Our target was a putative Holliday junction resolvase from Nocardioides, possibly a single domain of it: MTTLPGLGGRIAIRVHGTPIPQGSKRIGRHGKRAVILDNNDDVLDPWRKHVKAQAADACRYHDTITGPVRVWLRFAFPRPGSHYRTGRNAALIRDSAPRYPVAKNDLDKLQRAVLDALTDAEVWVDDGLVIDVHARKFYAGEHELAPAKPGVEIILEEVI

Our starting binder was this antibody Fv: VH: QVQLVQSGAEVKKPGSSVKVSCKASGGTFSDSLISWVRQAPGQGLEYLGYIVPAILTERYNQKFKGRVTITADKSTSTAYMELSSLRSEDTAVYYCARHYGSIITGESYHYWGQGTMVTVSS VL: DVVMTQSPLSLPVTLGQPASISCRSSQSSLDDVGADRLYWFQQRPGQSPRRLIYKLMVRDSGVPDRFSGSGSGTDFTLKISRVEAEDVGVYYCMQLTNSQWTFGQGTKLEIK

The two are predicted to dock like this:
Amino acid sequence: MTTLPGLGGRIAIRVHGTPIPQGSKRIGRHGKRAVILDNNDDVLDPWRKHVKAQAADACRYHDTITGPVRVWLRFAFPRPGSHYRTGRNAALIRDSAPRYPVAKNDLDKLQRAVLDALTDAEVWVDDGLVIDVHARKFYAGEHELAPAKPGVEIILEEVI
Amino acid sequence: QVQLVQSGAEVKKPGSSVKVSCKASGGTFSDSLISWVRQAPGQGLEYLGYIVPAILTERYNQKFKGRVTITADKSTSTAYMELSSLRSEDTAVYYCARHYGSIITGESYHYWGQGTMVTVSS
Amino acid sequence: DVVMTQSPLSLPVTLGQPASISCRSSQSSLDDVGADRLYWFQQRPGQSPRRLIYKLMVRDSGVPDRFSGSGSGTDFTLKISRVEAEDVGVYYCMQLTNSQWTFGQGTKLEIK
Repeated sequence: MTTLPGLGGRIAIRVHGTPIPQGSKRIGRHGKRAVILDNNDDVLDPWRKHVKAQAADACRYHDTITGPVRVWLRFAFPRPGSHYRTGRNAALIRDSAPRYPVAKNDLDKLQRAVLDALTDAEVWVDDGLVIDVHARKFYAGEHELAPAKPGVEIILEEVI
Repeated sequence: QVQLVQSGAEVKKPGSSVKVSCKASGGTFSDSLISWVRQAPGQGLEYLGYIVPAILTERYNQKFKGRVTITADKSTSTAYMELSSLRSEDTAVYYCARHYGSIITGESYHYWGQGTMVTVSS
Repeated sequence: DVVMTQSPLSLPVTLGQPASISCRSSQSSLDDVGADRLYWFQQRPGQSPRRLIYKLMVRDSGVPDRFSGSGSGTDFTLKISRVEAEDVGVYYCMQLTNSQWTFGQGTKLEIK
């Protein structure tokens, strides 16, 4: 493999599925050992594994990055049905509906889940290499930068 | 020509410390990961830790917690590994290794120094 | 603690014949993360080790295509399709788990 897909000197990774934020922490058990767990592990673990699998596939044929990187994260969420008008105007969004996803999807926790998955995929040798993160969240398809479907677009760029 | 040249063999007494140097030539030192691995006579490989000089982040094998210190000097392209409270079981050849990966250049390499014999005896 | 177990520990092979070295991780892999973090190293007699394979199956630069890596879960294999005299040495698998490098105990390949 001599080139990376899509972006002369960048890696672009697209992951479909509703993004899941890193949850609150709790103390659990693994056998008799105390471990730290997330409250939403039922949904977070599949999301993180999916992100990891997509990242590992995208990076399969290049070596693990050892130098500084910048990261862009563009999260897209499905717009709730309750945000739409009814009847004849059902394709229109209510005036009272927010333009951006402002509740329950804390951007910092969405970012944490994805960055942890990228580290697990050996995209980079150490997450300290991430010197710059630009994270944004949208309703899918409602912004020129927004993914068309629910998911996350991840763009990686090395700093030279 | 990319090379790692390590400092010479050392003989040490139990309880003392040893500091092994690893000088890189060729390529980009600061964007590399430098790791340390040892090999006792007739035995396999054992990881000690690594440093990423660009960000000066170190990580250590928990087995050696508190005894190993890894540092780097970017101005001389040299990494160091110091092992304290030496025991006879620490007698080994100590290797440094350099790992470099970049998507911009497409470069990928991983190579080792010549090794440094450290003998711990009373 | 993760333990990497290699088999066999000694592998005498006839020149020109295939060789196969197994590596098993003690970590219960409920994920396939271990496969992406599996490496193979070669140490020829009197020499420093060198990386042969990274990320389970990717050959390092200058490594002949007679070397191949495979595996999944906790079971991994290095194959040499036709052993040559220069292949004599000790082979180590390594898994990177939780930022820790864990080597197998090594497999000594010898020509019969």

The site centred on target loop Arg60 to Pro68, with acidic Asp63 in its middle. Around it lay the target's Lys52 to Asp57 helix, a patch including Glu122 and Val125, and strands bearing Ile11 and Glu158.

Binder residues are marked VH or VL, and numbering is sequential along each chain. All the structures and binding effects we will discuss were computed, and none was measured.

## Variant 1

We begin in CDR-H3 with VH Gly101Tyr. The glycine had hydrogen-bonded to target Thr66 through its backbone.

The replacement was predicted to stabilize the complex, and this variant became the incumbent, the best design so far and the basis for the next variant. Tyrosine kept the backbone bonds, hydrogen-bonded to target His62 and lay along the loop from there to Ile65. Its ring probably covered surface that glycine could not reach.

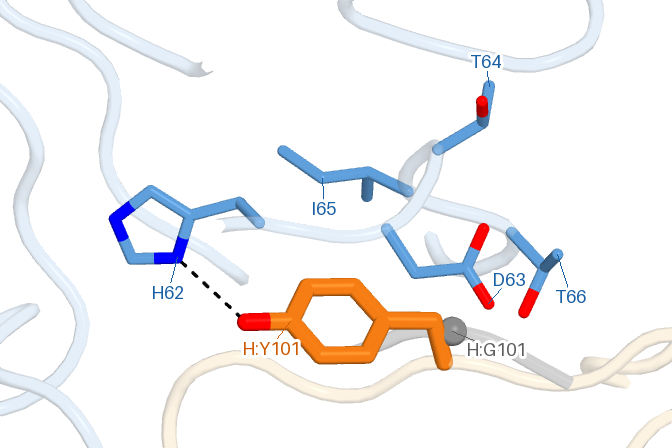
VH Gly101Tyr beside target His62 to Thr66, with the old residue in gray, the new in orange and the target in blue. Throughout, dashed lines are the polar contacts of just the one model drawn; the text counts only contacts that most of the models share.

## Variant 2

Next came VH His99Leu + VH Ile104Leu + VL Asp36Tyr + VL Val58Asn. On the target, the histidine had hydrogen-bonded to Asp63 and touched Thr66, and the isoleucine had contacted Glu158 and Ile160. The aspartate and valine had only grazed target Glu122 and Arg60, respectively.

Expected to be a stronger binder, this variant took over as incumbent. VL Tyr36 rested against target Ala56, Asp57 and Arg60 and hydrogen-bonded to Asp57, while VL Asn58 bonded to the backbone of target Arg60 and touched Tyr61. VH Leu104 reached target Gly8. These gains may have outweighed the loss of several polar contacts, including the histidine's bond, but we cannot credit any single replacement.

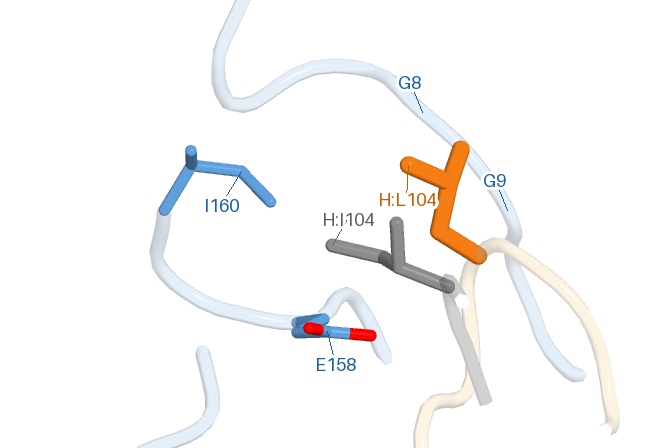
VH Ile104Leu with target Gly8, Gly9, Glu158 and Ile160.

## Variant 3

Now consider VH Ile103Leu + VH Leu104Val. The isoleucine had nestled among target Gly9 to Ile11, Ile65 and Glu158, and the leucine against Gly8 and Ile160.

Predicted stability was about the same, so the incumbent stayed. Contacts with target Gly8, Ile65 and Ile160 fell away, but both backbone bonds to Glu158 survived. Those bonds perhaps mattered more than the exact aliphatic shape.

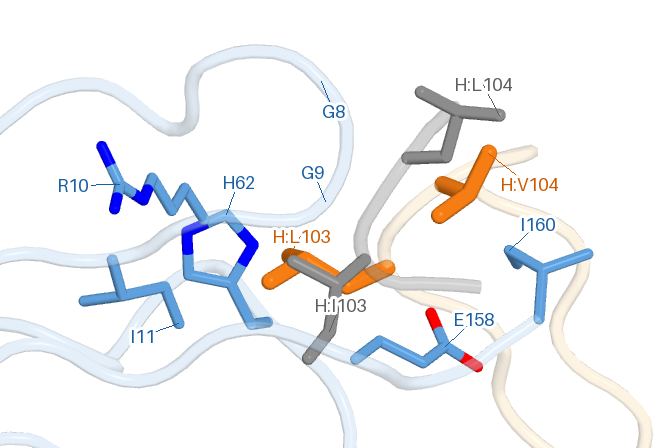
VH Ile103Leu + VH Leu104Val near target Gly8 to Ile11, Glu158 and Ile160.

## Variant 4

VH Ser108Arg + VL Tyr54Asn changed two neighbours of target Asp63. The serine had hydrogen-bonded to it, and the framework tyrosine had leaned against it.

The pair was predicted to destabilize the complex greatly, and no reliable binding geometry emerged. Arginine beside an aspartate sounds attractive, but it may have been too bulky, or the tyrosine's ring may have been needed.

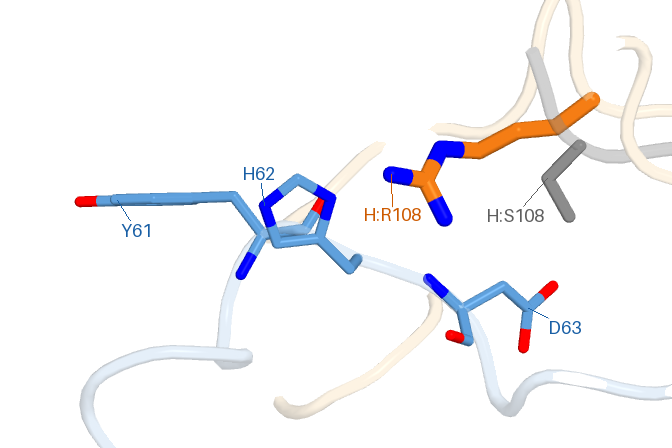
VH Ser108Arg, laid onto the incumbent's pose, beside target Tyr61 to Asp63.

## Variant 5

What about VL Ser99Tyr? This CDR-L3 serine had only brushed target Glu122.

The variant was expected to bind about as strongly as the incumbent and was not kept. Even tyrosine merely skimmed target Thr119, Glu122 and Val125, which suggests a position on the rim of the interface.

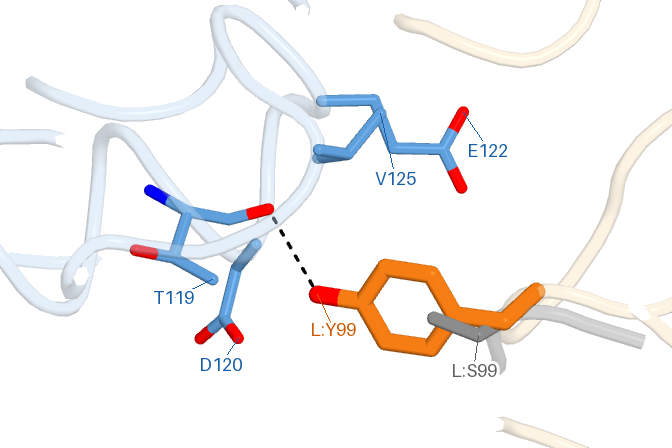
VL Ser99Tyr with target Thr119, Asp120, Glu122 and Val125.

## Variant 6

Then came VH Ser32Thr + VH Tyr101Gly. The serine had scarcely met target Thr66, while the tyrosine had covered His62 to Ile65.

A far weaker binder was expected, with no dependable placement on the target. Losing the ring was a likely contributor, given variant 1, although the threonine may have added to the damage.

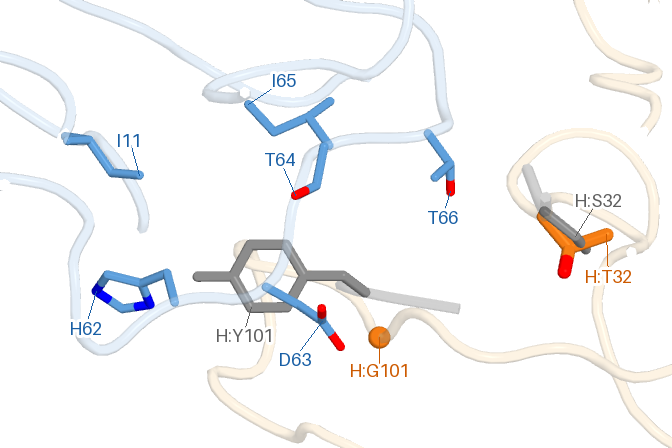
VH Ser32Thr + VH Tyr101Gly near target Ile11 and His62 to Thr66.

## Variant 7

Here we have VH Ser32Gln + VH Ser108Tyr + VL Asn58Val + VL Ser99Arg. In that order, the old residues had grazed target Thr66, bonded to Asp63, bonded to the Arg60 backbone and grazed Glu122.

Together they were predicted to destabilize the complex severely, leaving no trustworthy contacts to inspect. Removing two hydrogen-bonding side chains is a plausible cause, as is crowding at target Asp63.

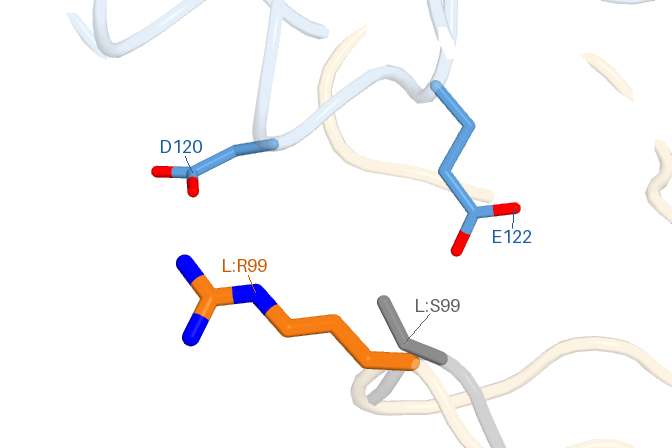
VL Ser99Arg, superimposed on the incumbent's pose, near target Asp120 and Glu122.

## Variant 8

VL Arg37His + VL Asn58Asp altered two partners of the target backbone. The arginine had bonded to target Asp120 and touched Glu122, though it sat near the like charge of Lys52. The asparagine had bonded to target Arg60.

This was expected to be a much weaker binder, and its orientation was uncertain. Histidine may have lacked the reach and charge for this acidic patch, and an aspartate side chain cannot donate a hydrogen bond as asparagine can.

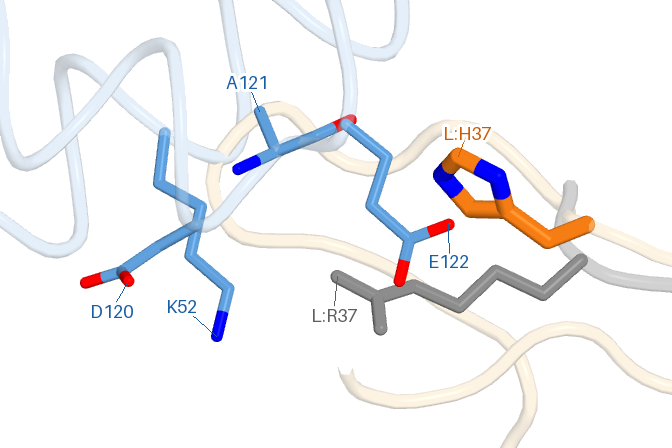
VL Arg37His, placed in the incumbent's pose, with target Lys52 and Asp120 to Glu122.

## Variant 9

Take VH Ser108Thr + VL Asp31Arg + VL Val33Leu + VL Tyr36Phe. The serine had bonded to target Asp63. Along the target helix, the aspartate had formed a salt bridge with Lys52, the valine had touched Lys52, Ala53 and Ala56, and the tyrosine had bonded to Asp57.

The prediction was a heavily destabilized complex with no settled structure. Arginine may have repelled target Lys52, and phenylalanine lacked the bonding hydroxyl, but we cannot separate the effects.

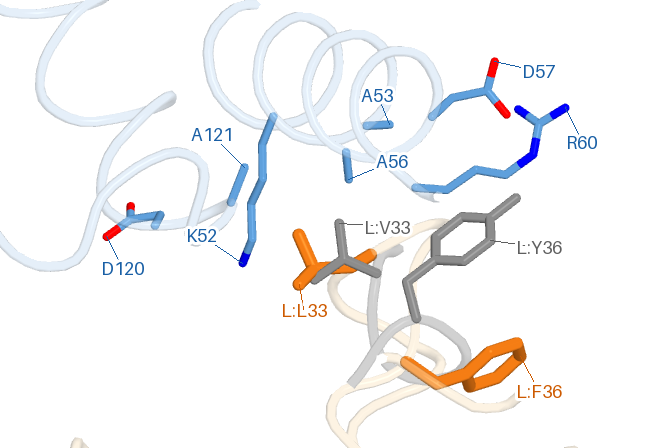
VL Val33Leu + VL Tyr36Phe facing target Lys52, Ala53, Ala56, Asp57 and Arg60.

## Variant 10

The next set was VH Leu33Asn + VH Thr57Arg + VH Tyr101Gln + VL Tyr36His. The leucine had rested on target Val125 and the threonine had brushed Asp126, while the tyrosines had covered the target's central loop and helix.

The variant was expected to be a far weaker binder and could not be positioned with confidence. Giving up so much nonpolar surface at once was probably costly.

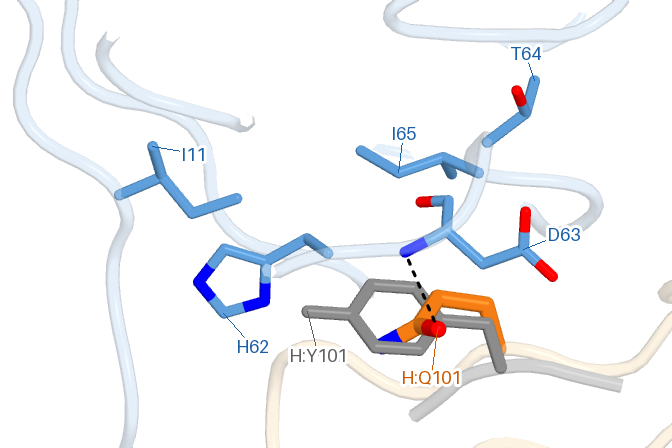
VH Tyr101Gln beside target Ile11 and His62 to Ile65.

## Variant 11

VH Asp31Arg + VH Ser32Lys + VL Tyr36Trp + VL Leu96Phe brought in larger side chains throughout. The VH aspartate had contacted target Thr66 and Gly67, with the serine just reaching Thr66. The VL tyrosine had lain on the target helix, and the leucine against target Glu122.

These replacements were predicted to destabilize the complex sharply. Crowding is possible, but without a credible structure the contacts offered no explanation.

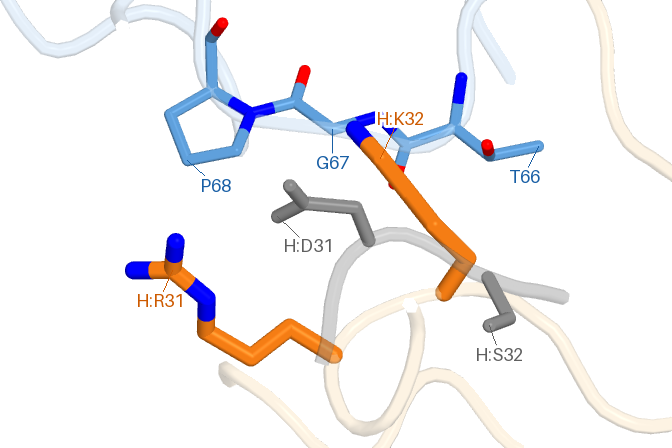
VH Asp31Arg + VH Ser32Lys, overlaid on the incumbent's pose, by target Thr66 to Pro68.

## Variant 12

We turn to VH Tyr109Leu + VL Leu96Thr. The tyrosine had made no consistent target contact, and the leucine had pressed against target Glu122.

The pair was predicted to stabilize the complex, giving us a new incumbent. VL Thr96 hydrogen-bonded to target Glu122, and elsewhere VH Tyr50 settled against target Val125. A hydroxyl plausibly suited the carboxylate better than a hydrocarbon did. VH Leu109 still made no steady contact, though it may have helped indirectly.

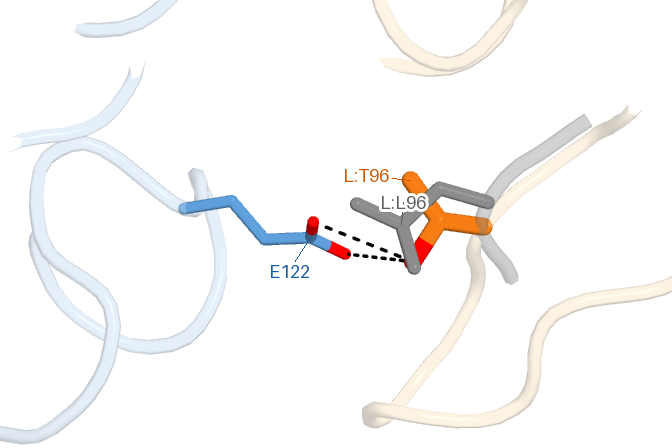
VL Leu96Thr next to target Glu122.

## Variant 13

VH Tyr101Ser exchanged one hydroxyl-bearing residue for another. The tyrosine had bonded to target His62 and stretched along the loop to Ile65.

This variant was expected to be a weaker binder and was set aside. Serine found hydrogen bonds to the backbone of target Asp63 and Thr64, but lost the His62 bond and most of the packing. Apparently the new bonds could not make up for the ring.

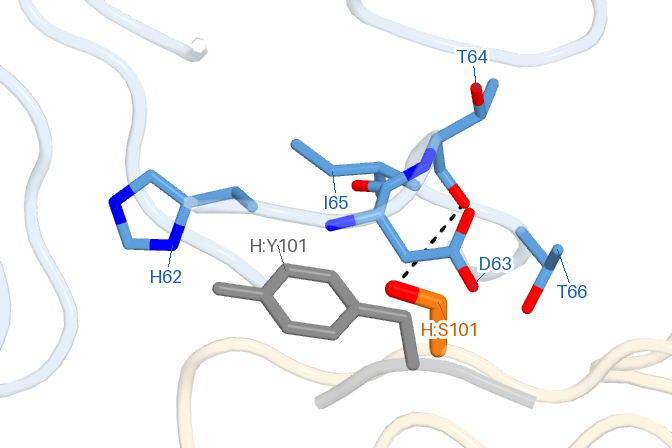
VH Tyr101Ser against target His62 to Thr66.

## Variant 14

In CDR-L1, VL Asp32Ser changed a residue that had touched target Ala53.

Predicted stability hardly moved, and the incumbent remained. Serine made only glancing contact with the alanine, so that interaction probably contributed little.

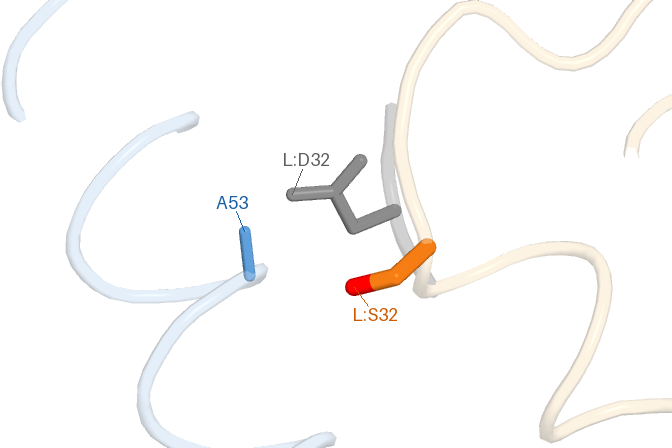
VL Asp32Ser beside target Ala53.

## Variant 15

Now take VH Tyr100Val + VL Tyr36Phe + VL Tyr54Asp + VL Asn58Ser. In order, the old residues had skimmed target Thr66, bonded to Asp57, leaned on Asp63 and bonded to the Arg60 backbone.

A much weaker binder was expected, with no convincing bound arrangement. The new aspartate may have repelled target Asp63, and lost hydrogen bonds could have compounded that.

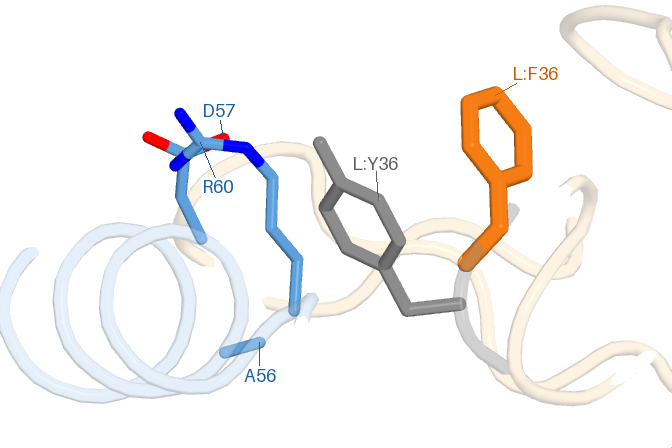
VL Tyr36Phe, mapped onto the incumbent's pose, with target Ala56, Asp57 and Arg60.

## The design and its lessons

The best design overall was variant 12: VH: QVQLVQSGAEVKKPGSSVKVSCKASGGTFSDSLISWVRQAPGQGLEYLGYIVPAILTERYNQKFKGRVTITADKSTSTAYMELSSLRSEDTAVYYCARLYYSILTGESLHYWGQGTMVTVSS VL: DVVMTQSPLSLPVTLGQPASISCRSSQSSLDDVGAYRLYWFQQRPGQSPRRLIYKLMNRDSGVPDRFSGSGSGTDFTLKISRVEAEDVGVYYCMQTTNSQWTFGQGTKLEIK

It carried VH His99Leu + VH Gly101Tyr + VH Ile104Leu + VH Tyr109Leu + VL Asp36Tyr + VL Val58Asn + VL Leu96Thr. It was expected to be a far stronger binder than the starting Fv, although confidence in its modelled interface was only moderate.

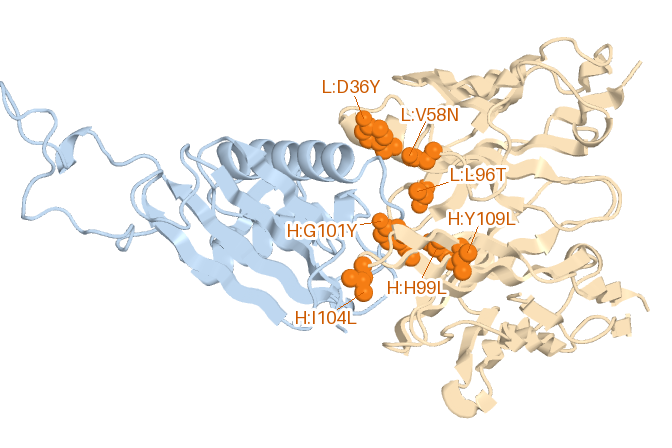
The whole final complex, with the target in pale blue, the binder in pale orange and the changed side chains as orange spheres.

So what does this target want? The predictions most clearly favored tyrosine at VH 101, spread along the target's central loop, where it beat both glycine and serine in single replacements. Nearby, the favored designs had aliphatic residues at VH 103 and 104 with backbones bonded to target Glu158. They surrounded target Asp63 with small VH Ser108, aromatic VL Tyr54 and positive VL Arg51, and met target Val125 with nonpolar surface from VH 33, 50 and 52.

On the VL side, where the evidence came from combined replacements, the predictions favored matched polar partners: VL Asp31 for target Lys52, VL Tyr36 for target Asp57, VL Asn58 for the target Arg60 backbone, and VL Arg37 and Thr96 for target Glu122. VL 32 and 99 each tolerated a lone replacement without benefit. The predictions disfavored combinations that enlarged VH 108, introduced like charges opposite target Lys52 or Asp63, or removed the tyrosines covering the loop and helix.